# Reading a minibinder interface on a DUF2188 protein

The target is a bacterial protein containing a DUF2188 domain, and the binder is a helical minibinder of 79 residues.

Target sequence: MEDKMPYKEYHLTINKQGCKVKKANAQKAVKVFSTKYSALQYARKLAKNQKAELVIHSSDGKIQDKRSFGNDPCPPKDKR

Starting binder: SKSSREAKEEYYDAFDYISEKIKGDALFKRRFAKLLDKQFADVDAARKAGSDALMVELIRNNIRDMRRLFAEFLRAKGQ

The site spans a target helix bearing K36, Y37, L40, Q41, R44 and K48, strand residues including I14, I56 and Q64, and a loop around D60. The binder faces it with helices 1 and 2.

All structures and outcomes here are computed, and none is confirmed by experiment. Each mutant is made from and compared with the current lead, initially the starting binder.

## 1. F15M/K29V/F40D

Q: Binder F15 rests against target Y37, L40 and Q41, binder K29 against Y37, and binder F40 against I14, K36 and L40. What does F15M/K29V/F40D do?

A: It ranks far worse, and the binder cannot be placed reliably. Losing both aromatic rings probably removes important packing, though the mutations cannot be judged separately.

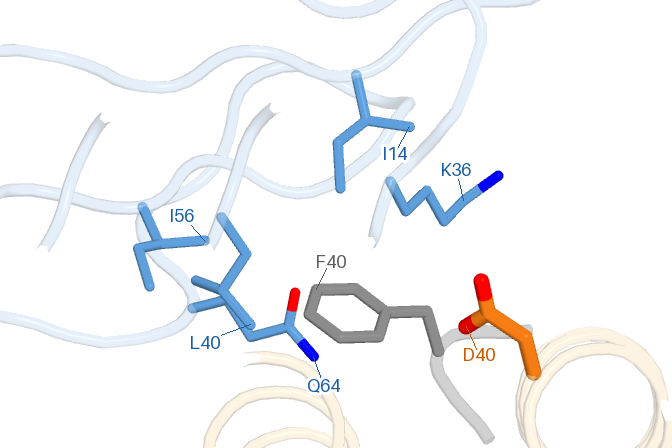
F40D overlaid on the earlier pose near target I14, K36 and L40, with the old side chain gray, the new one orange and target residues blue. The close-ups each come from a single predicted structure, whose polar contacts are dashed; the discussion ignores those that don't recur across predictions.

## 2. S19Q/F40E/D44I

Q: Binder S19 touches target Y37, binder F40 meets I14, K36 and L40, and binder D44 lies near the similarly charged D60. How does S19Q/F40E/D44I fare?

A: The predicted loss is large, with no dependable pose. A carboxylate in the largely nonpolar surroundings of position 40 may outweigh any relief of charge repulsion.

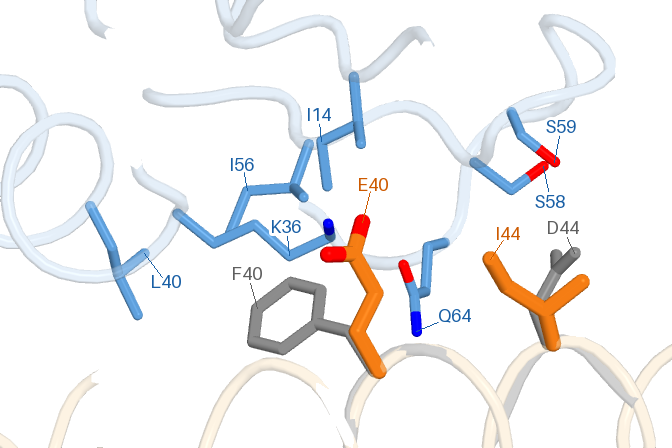
F40E/D44I overlaid on the earlier pose near target I14, K36, L40 and S58.

## 3. K8Y/F40I/V43S

Q: Binder K8 contacts target D65 and hydrogen-bonds to the Q64 backbone, binder F40 covers I14, K36 and L40, and binder V43 grazes Q64. What follows from K8Y/F40I/V43S?

A: This mutant ranks worse. Y8 keeps the lysine's contacts and S43 meets target Q64, while I40 retains I14 and K36, gains a backbone hydrogen bond to Q64 and loses L40. Isoleucine may fill this space less well than phenylalanine.

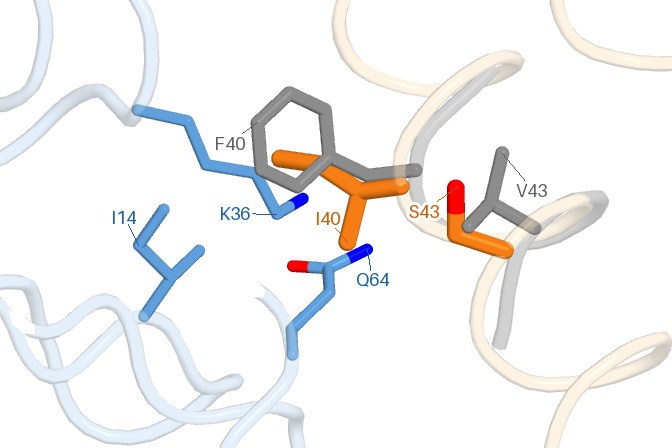
F40I/V43S near target I14, K36 and Q64, with the old binder overlaid on the new pose.

## 4. D13V/F15A/D37I

Q: Binder D13 and D37 form salt bridges with target R67 and K36, while binder F15 lies over Y37, L40 and Q41. Where does D13V/F15A/D37I rank?

A: It ranks far worse and yields no trustworthy complex. Removing two charge partners and a ring together is the likely cost.

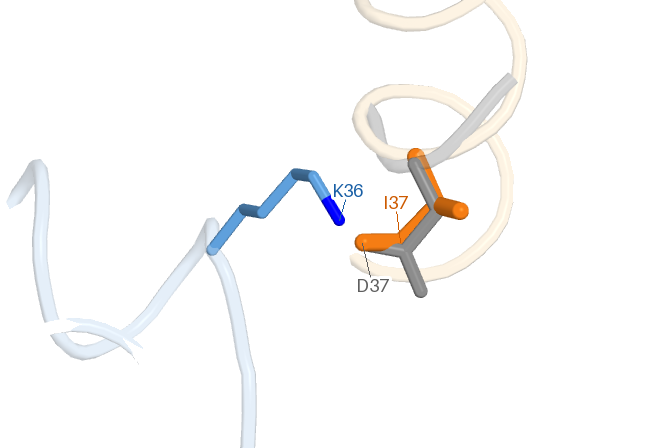
D37I overlaid on the earlier pose beside target K36.

## 5. F32M

Q: Binder F32, on helix 2, leans on target Y37. What happens with F32M?

A: The predicted gain is large, and this mutant becomes the current lead. M32 still touches target Y37; elsewhere, binder D44 gains a hydrogen bond to S58 and binder F40 loses contact with L40. Flexible methionine may let the helix settle better than a rigid ring does.

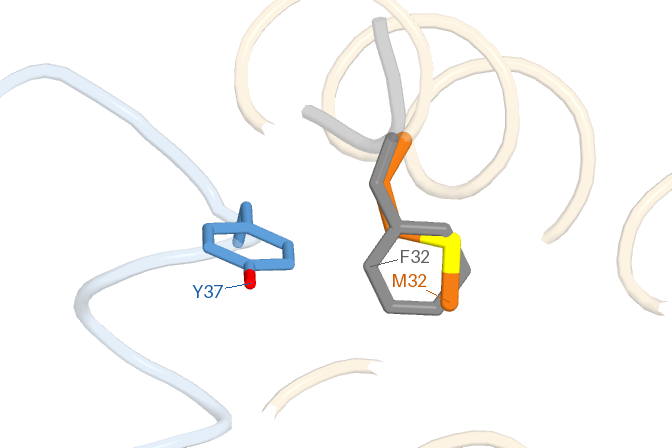
F32M beside target Y37.

## 6. F40S

Q: Binder F40 now nestles among target I14, K36, I56 and Q64, with a backbone hydrogen bond to Q64. What is the effect of F40S?

A: It is predicted to weaken binding greatly. Of those partners, S40 keeps only K36, suggesting that serine is too small to span the target's helix and strands.

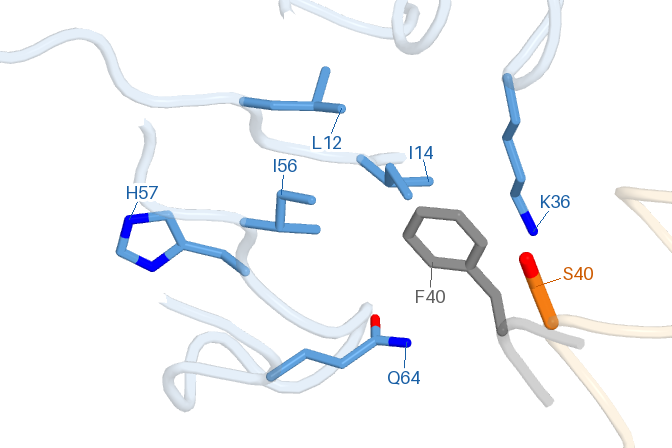
F40S near target I14, K36, I56 and Q64.

## 7. F15D

Q: On helix 1, binder F15 covers target Y37, L40 and Q41. How does F15D compare?

A: The mutant is expected to be a much weaker binder, and its placement is uncertain. Aspartate probably supplies too little nonpolar surface, and burying its charge is costly.

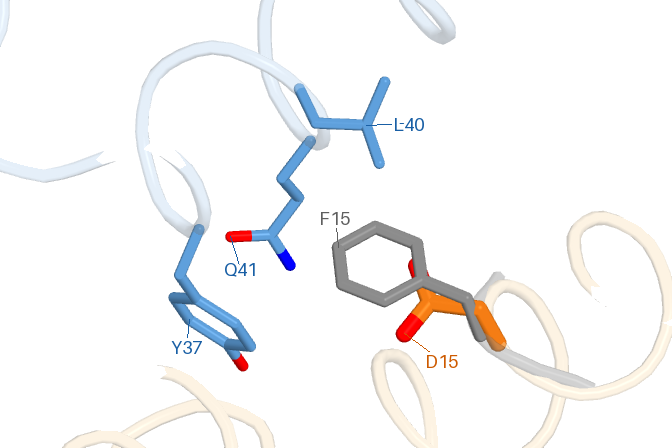
F15D overlaid on the earlier pose near target Y37, L40 and Q41.

## 8. F15T/A41N/L58M

Q: Binder F15 meets target Y37, L40 and Q41, whereas binder A41 and L58 have no consistent target partner. What comes of F15T/A41N/L58M?

A: It ranks far worse. T15 only brushes target L40, N41 grazes K36, and M58 stays off the interface. Lost ring packing is the likeliest cause, in keeping with F15D.

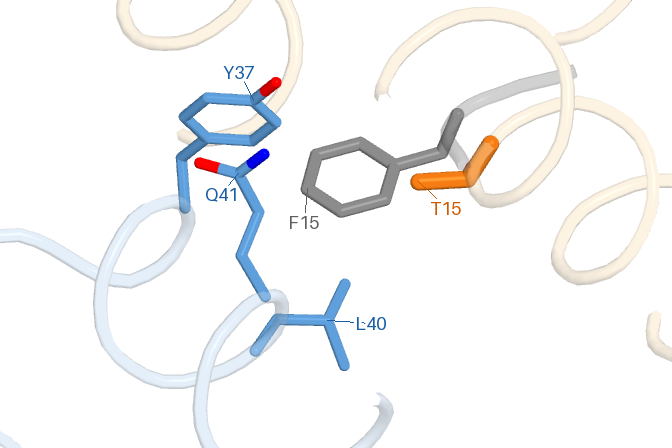
F15T near target Y37, L40 and Q41.

## 9. D52E

Q: Binder D52 sits on helix 3 without a lasting target contact. Does D52E change the ranking?

A: Yes, it ranks worse. E52 also stays clear of the target, while binder F40 regains contact with target L40. These contacts do not explain the result.

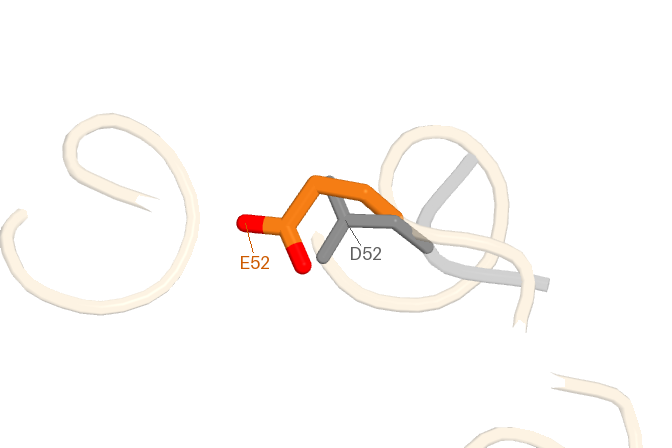
D52E, with no target residue near enough to draw.

## 10. S19G/L36V/F70Y

Q: Binder S19 touches target Y37 and Q41, binder L36 touches K36, Y37 and L40, and binder F70 lies off the interface. What does S19G/L36V/F70Y do?

A: It is predicted to strengthen binding and becomes the current lead. The G19 backbone hydrogen-bonds to target Y37 and Q41, V36 keeps K36 and Y37, and binder Y12 reaches R67. Smaller side chains may allow a closer approach, though no single mutation can take the credit.

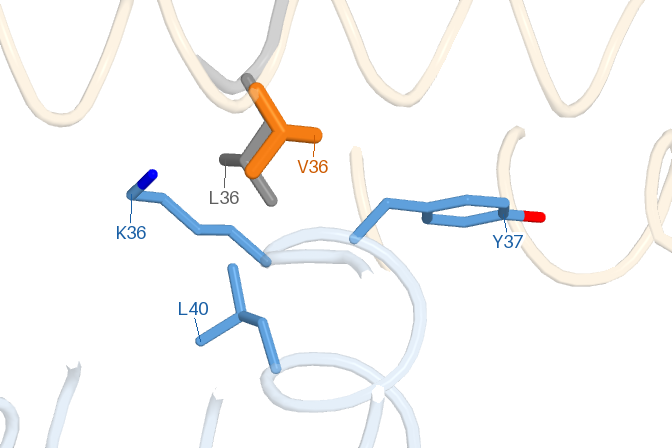
L36V near target K36, Y37 and L40.

## 11. A33I/D37G/F40Y

Q: Binder A33 meets target T35 and Y37, binder D37 pairs with K36, and binder F40 contacts I14, K36, I56 and Q64. How does A33I/D37G/F40Y fare?

A: The result is a predicted loss. I33 keeps the alanine's partners, but G37 loses the salt bridge. Y40 gives up target I56 and hydrogen-bonds to the H57 and S59 backbones, while binder G19 loses its hydrogen bonds. The new polar contacts apparently fail to compensate.

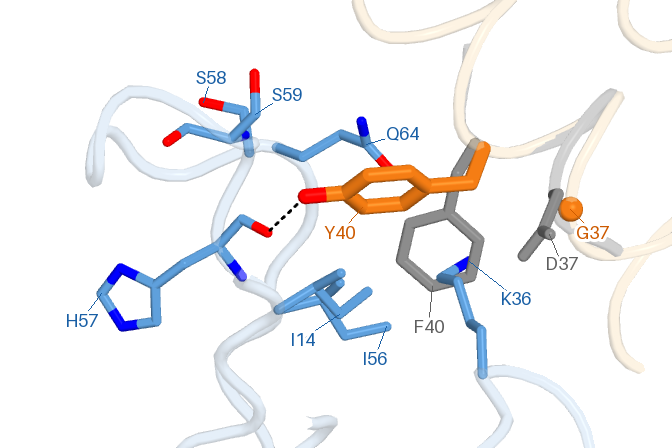
F40Y/D37G near target K36, I56, H57 and S59.

## 12. R47H

Q: Binder R47, on helix 2, forms a salt bridge with target D60 and lies against K62. What follows from R47H?

A: It ranks worse. H47 holds no stable target contact, and binder D44 loses its bond to S58. Histidine, shorter and mostly neutral, is probably a poor partner for the loop's aspartate.

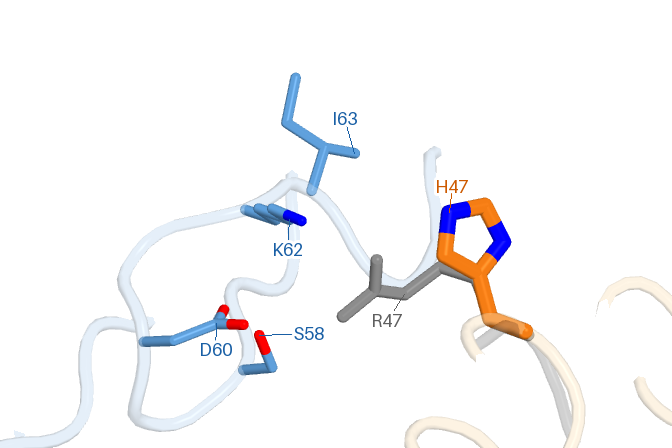
R47H near target S58, D60 and K62.

## 13. M32Y

Q: Binder M32 rests on target Y37. What happens with M32Y?

A: A much weaker binder is expected. Y32 still touches target Y37, but binder G19 loses its hydrogen bonds and binder E20 its salt bridge with K45. A ring here may prop helix 1 away from the target.

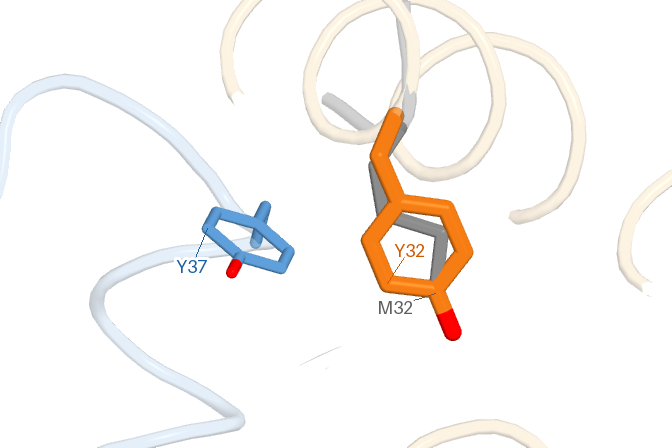
M32Y beside target Y37, with the old binder overlaid on the new pose.

## 14. D16S/A33G/F40H

Q: Binder D16 pairs with target R44 and K48, binder A33 touches T35 and Y37, and binder F40 meets I14, K36, I56 and Q64. Where does D16S/A33G/F40H rank?

A: It ranks far worse, with no reliable arrangement to inspect. The missing charge and the more polar ring could both contribute.

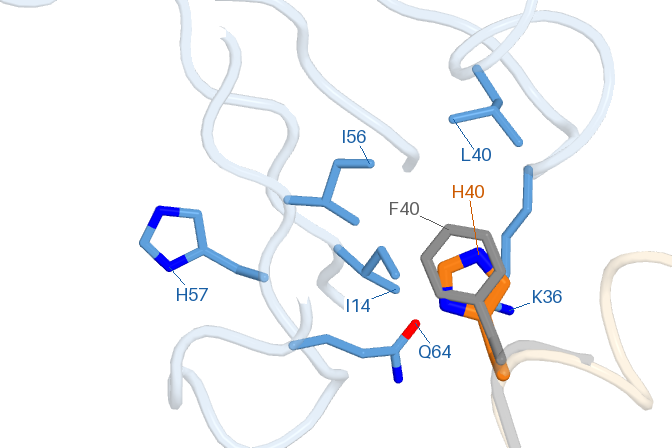
F40H overlaid on the earlier pose near target I14, K36, I56 and Q64.

## 15. D16E/D37Y/V43N

Q: Binder D16 bridges target R44 and K48, binder D37 pairs with K36, and binder V43 touches Q64. What is the effect of D16E/D37Y/V43N?

A: It brings a large predicted loss. E16 keeps both salt bridges and N43 still meets Q64, but Y37 of the binder merely rests against target K36. The lost charge pair may matter, as may reduced packing by binder Y12 and F15.

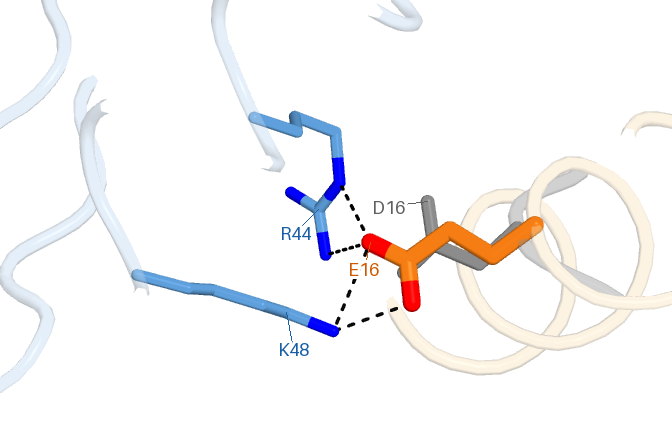
D16E beside target R44 and K48.

## 16. D16V/G19Y/D44H

Q: Binder D16 pairs with target R44 and K48, binder G19 hydrogen-bonds to Y37 and Q41, and binder D44 to S58. How does D16V/G19Y/D44H compare?

A: It is predicted to weaken binding sharply, leaving the pose unresolved. Valine cannot form salt bridges, and tyrosine may crowd the spot where glycine approaches the target.

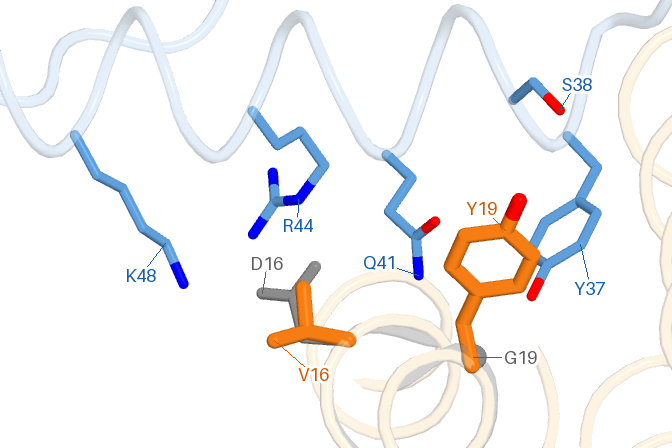
D16V/G19Y overlaid on the earlier pose near target Y37, Q41, R44 and K48.

## 17. G19S/M32F/V36Q

Q: Binder G19, M32 and V36 surround target Y37, with G19 also reaching Q41 and V36 reaching K36. What does G19S/M32F/V36Q do?

A: It ranks far worse. All three still touch target Y37, and S19 hydrogen-bonds to Q41, but Q36 loses K36. Restoring the ring at position 32 probably contributes, given the single mutations there.

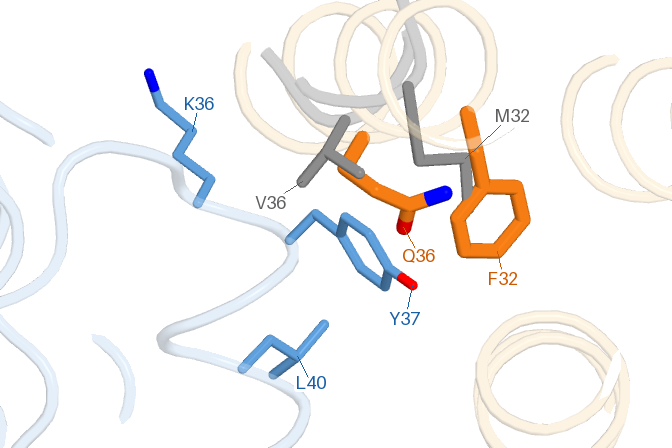
V36Q/M32F near target K36, Y37 and L40.

## What this target wants from a binder

The best design is mutant 10, which carries S19G/F32M/L36V/F70Y relative to the start. It ranks far better than the starting binder, and its interface is predicted with confidence.

Final binder: SKSSREAKEEYYDAFDYIGEKIKGDALFKRRMAKLVDKQFADVDAARKAGSDALMVELIRNNIRDMRRLYAEFLRAKGQ

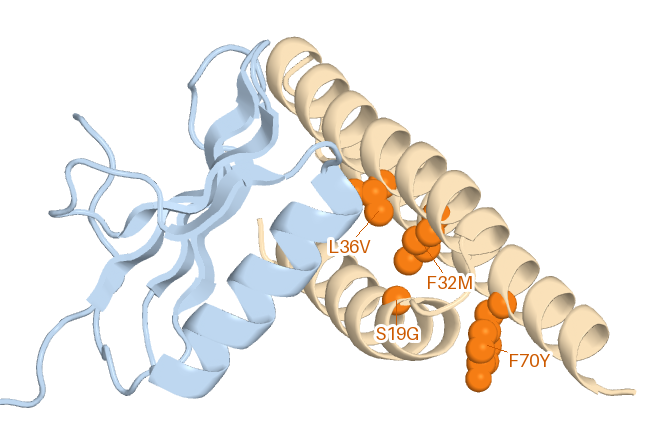
The final complex, with the target pale blue, the binder pale orange and side chains that differ from the start as orange spheres.

The predictions favor two phenylalanine anchors: binder F15 against target Y37, L40, Q41 and R44, and binder F40 among I14, K36, I56 and Q64. Binder Y12 also packs broadly, though no mutant tests it. Around target Y37, they favor flexible methionine at binder position 32, along with glycine at 19 and valine at 36, a pair whose predicted gain comes jointly with F70Y.

Complementary charges border this core. Binder R47 pairs with target D60 and ranks better than histidine. Aspartates at binder positions 16 and 37 face target R44, K48 and K36, although their support comes only from combined mutations.

The predictions argue against small or charged replacements for either anchor, aromatic rings at position 32, and giving up these salt bridges. Even a conservative mutation away from the interface, such as D52E, can carry a predicted cost.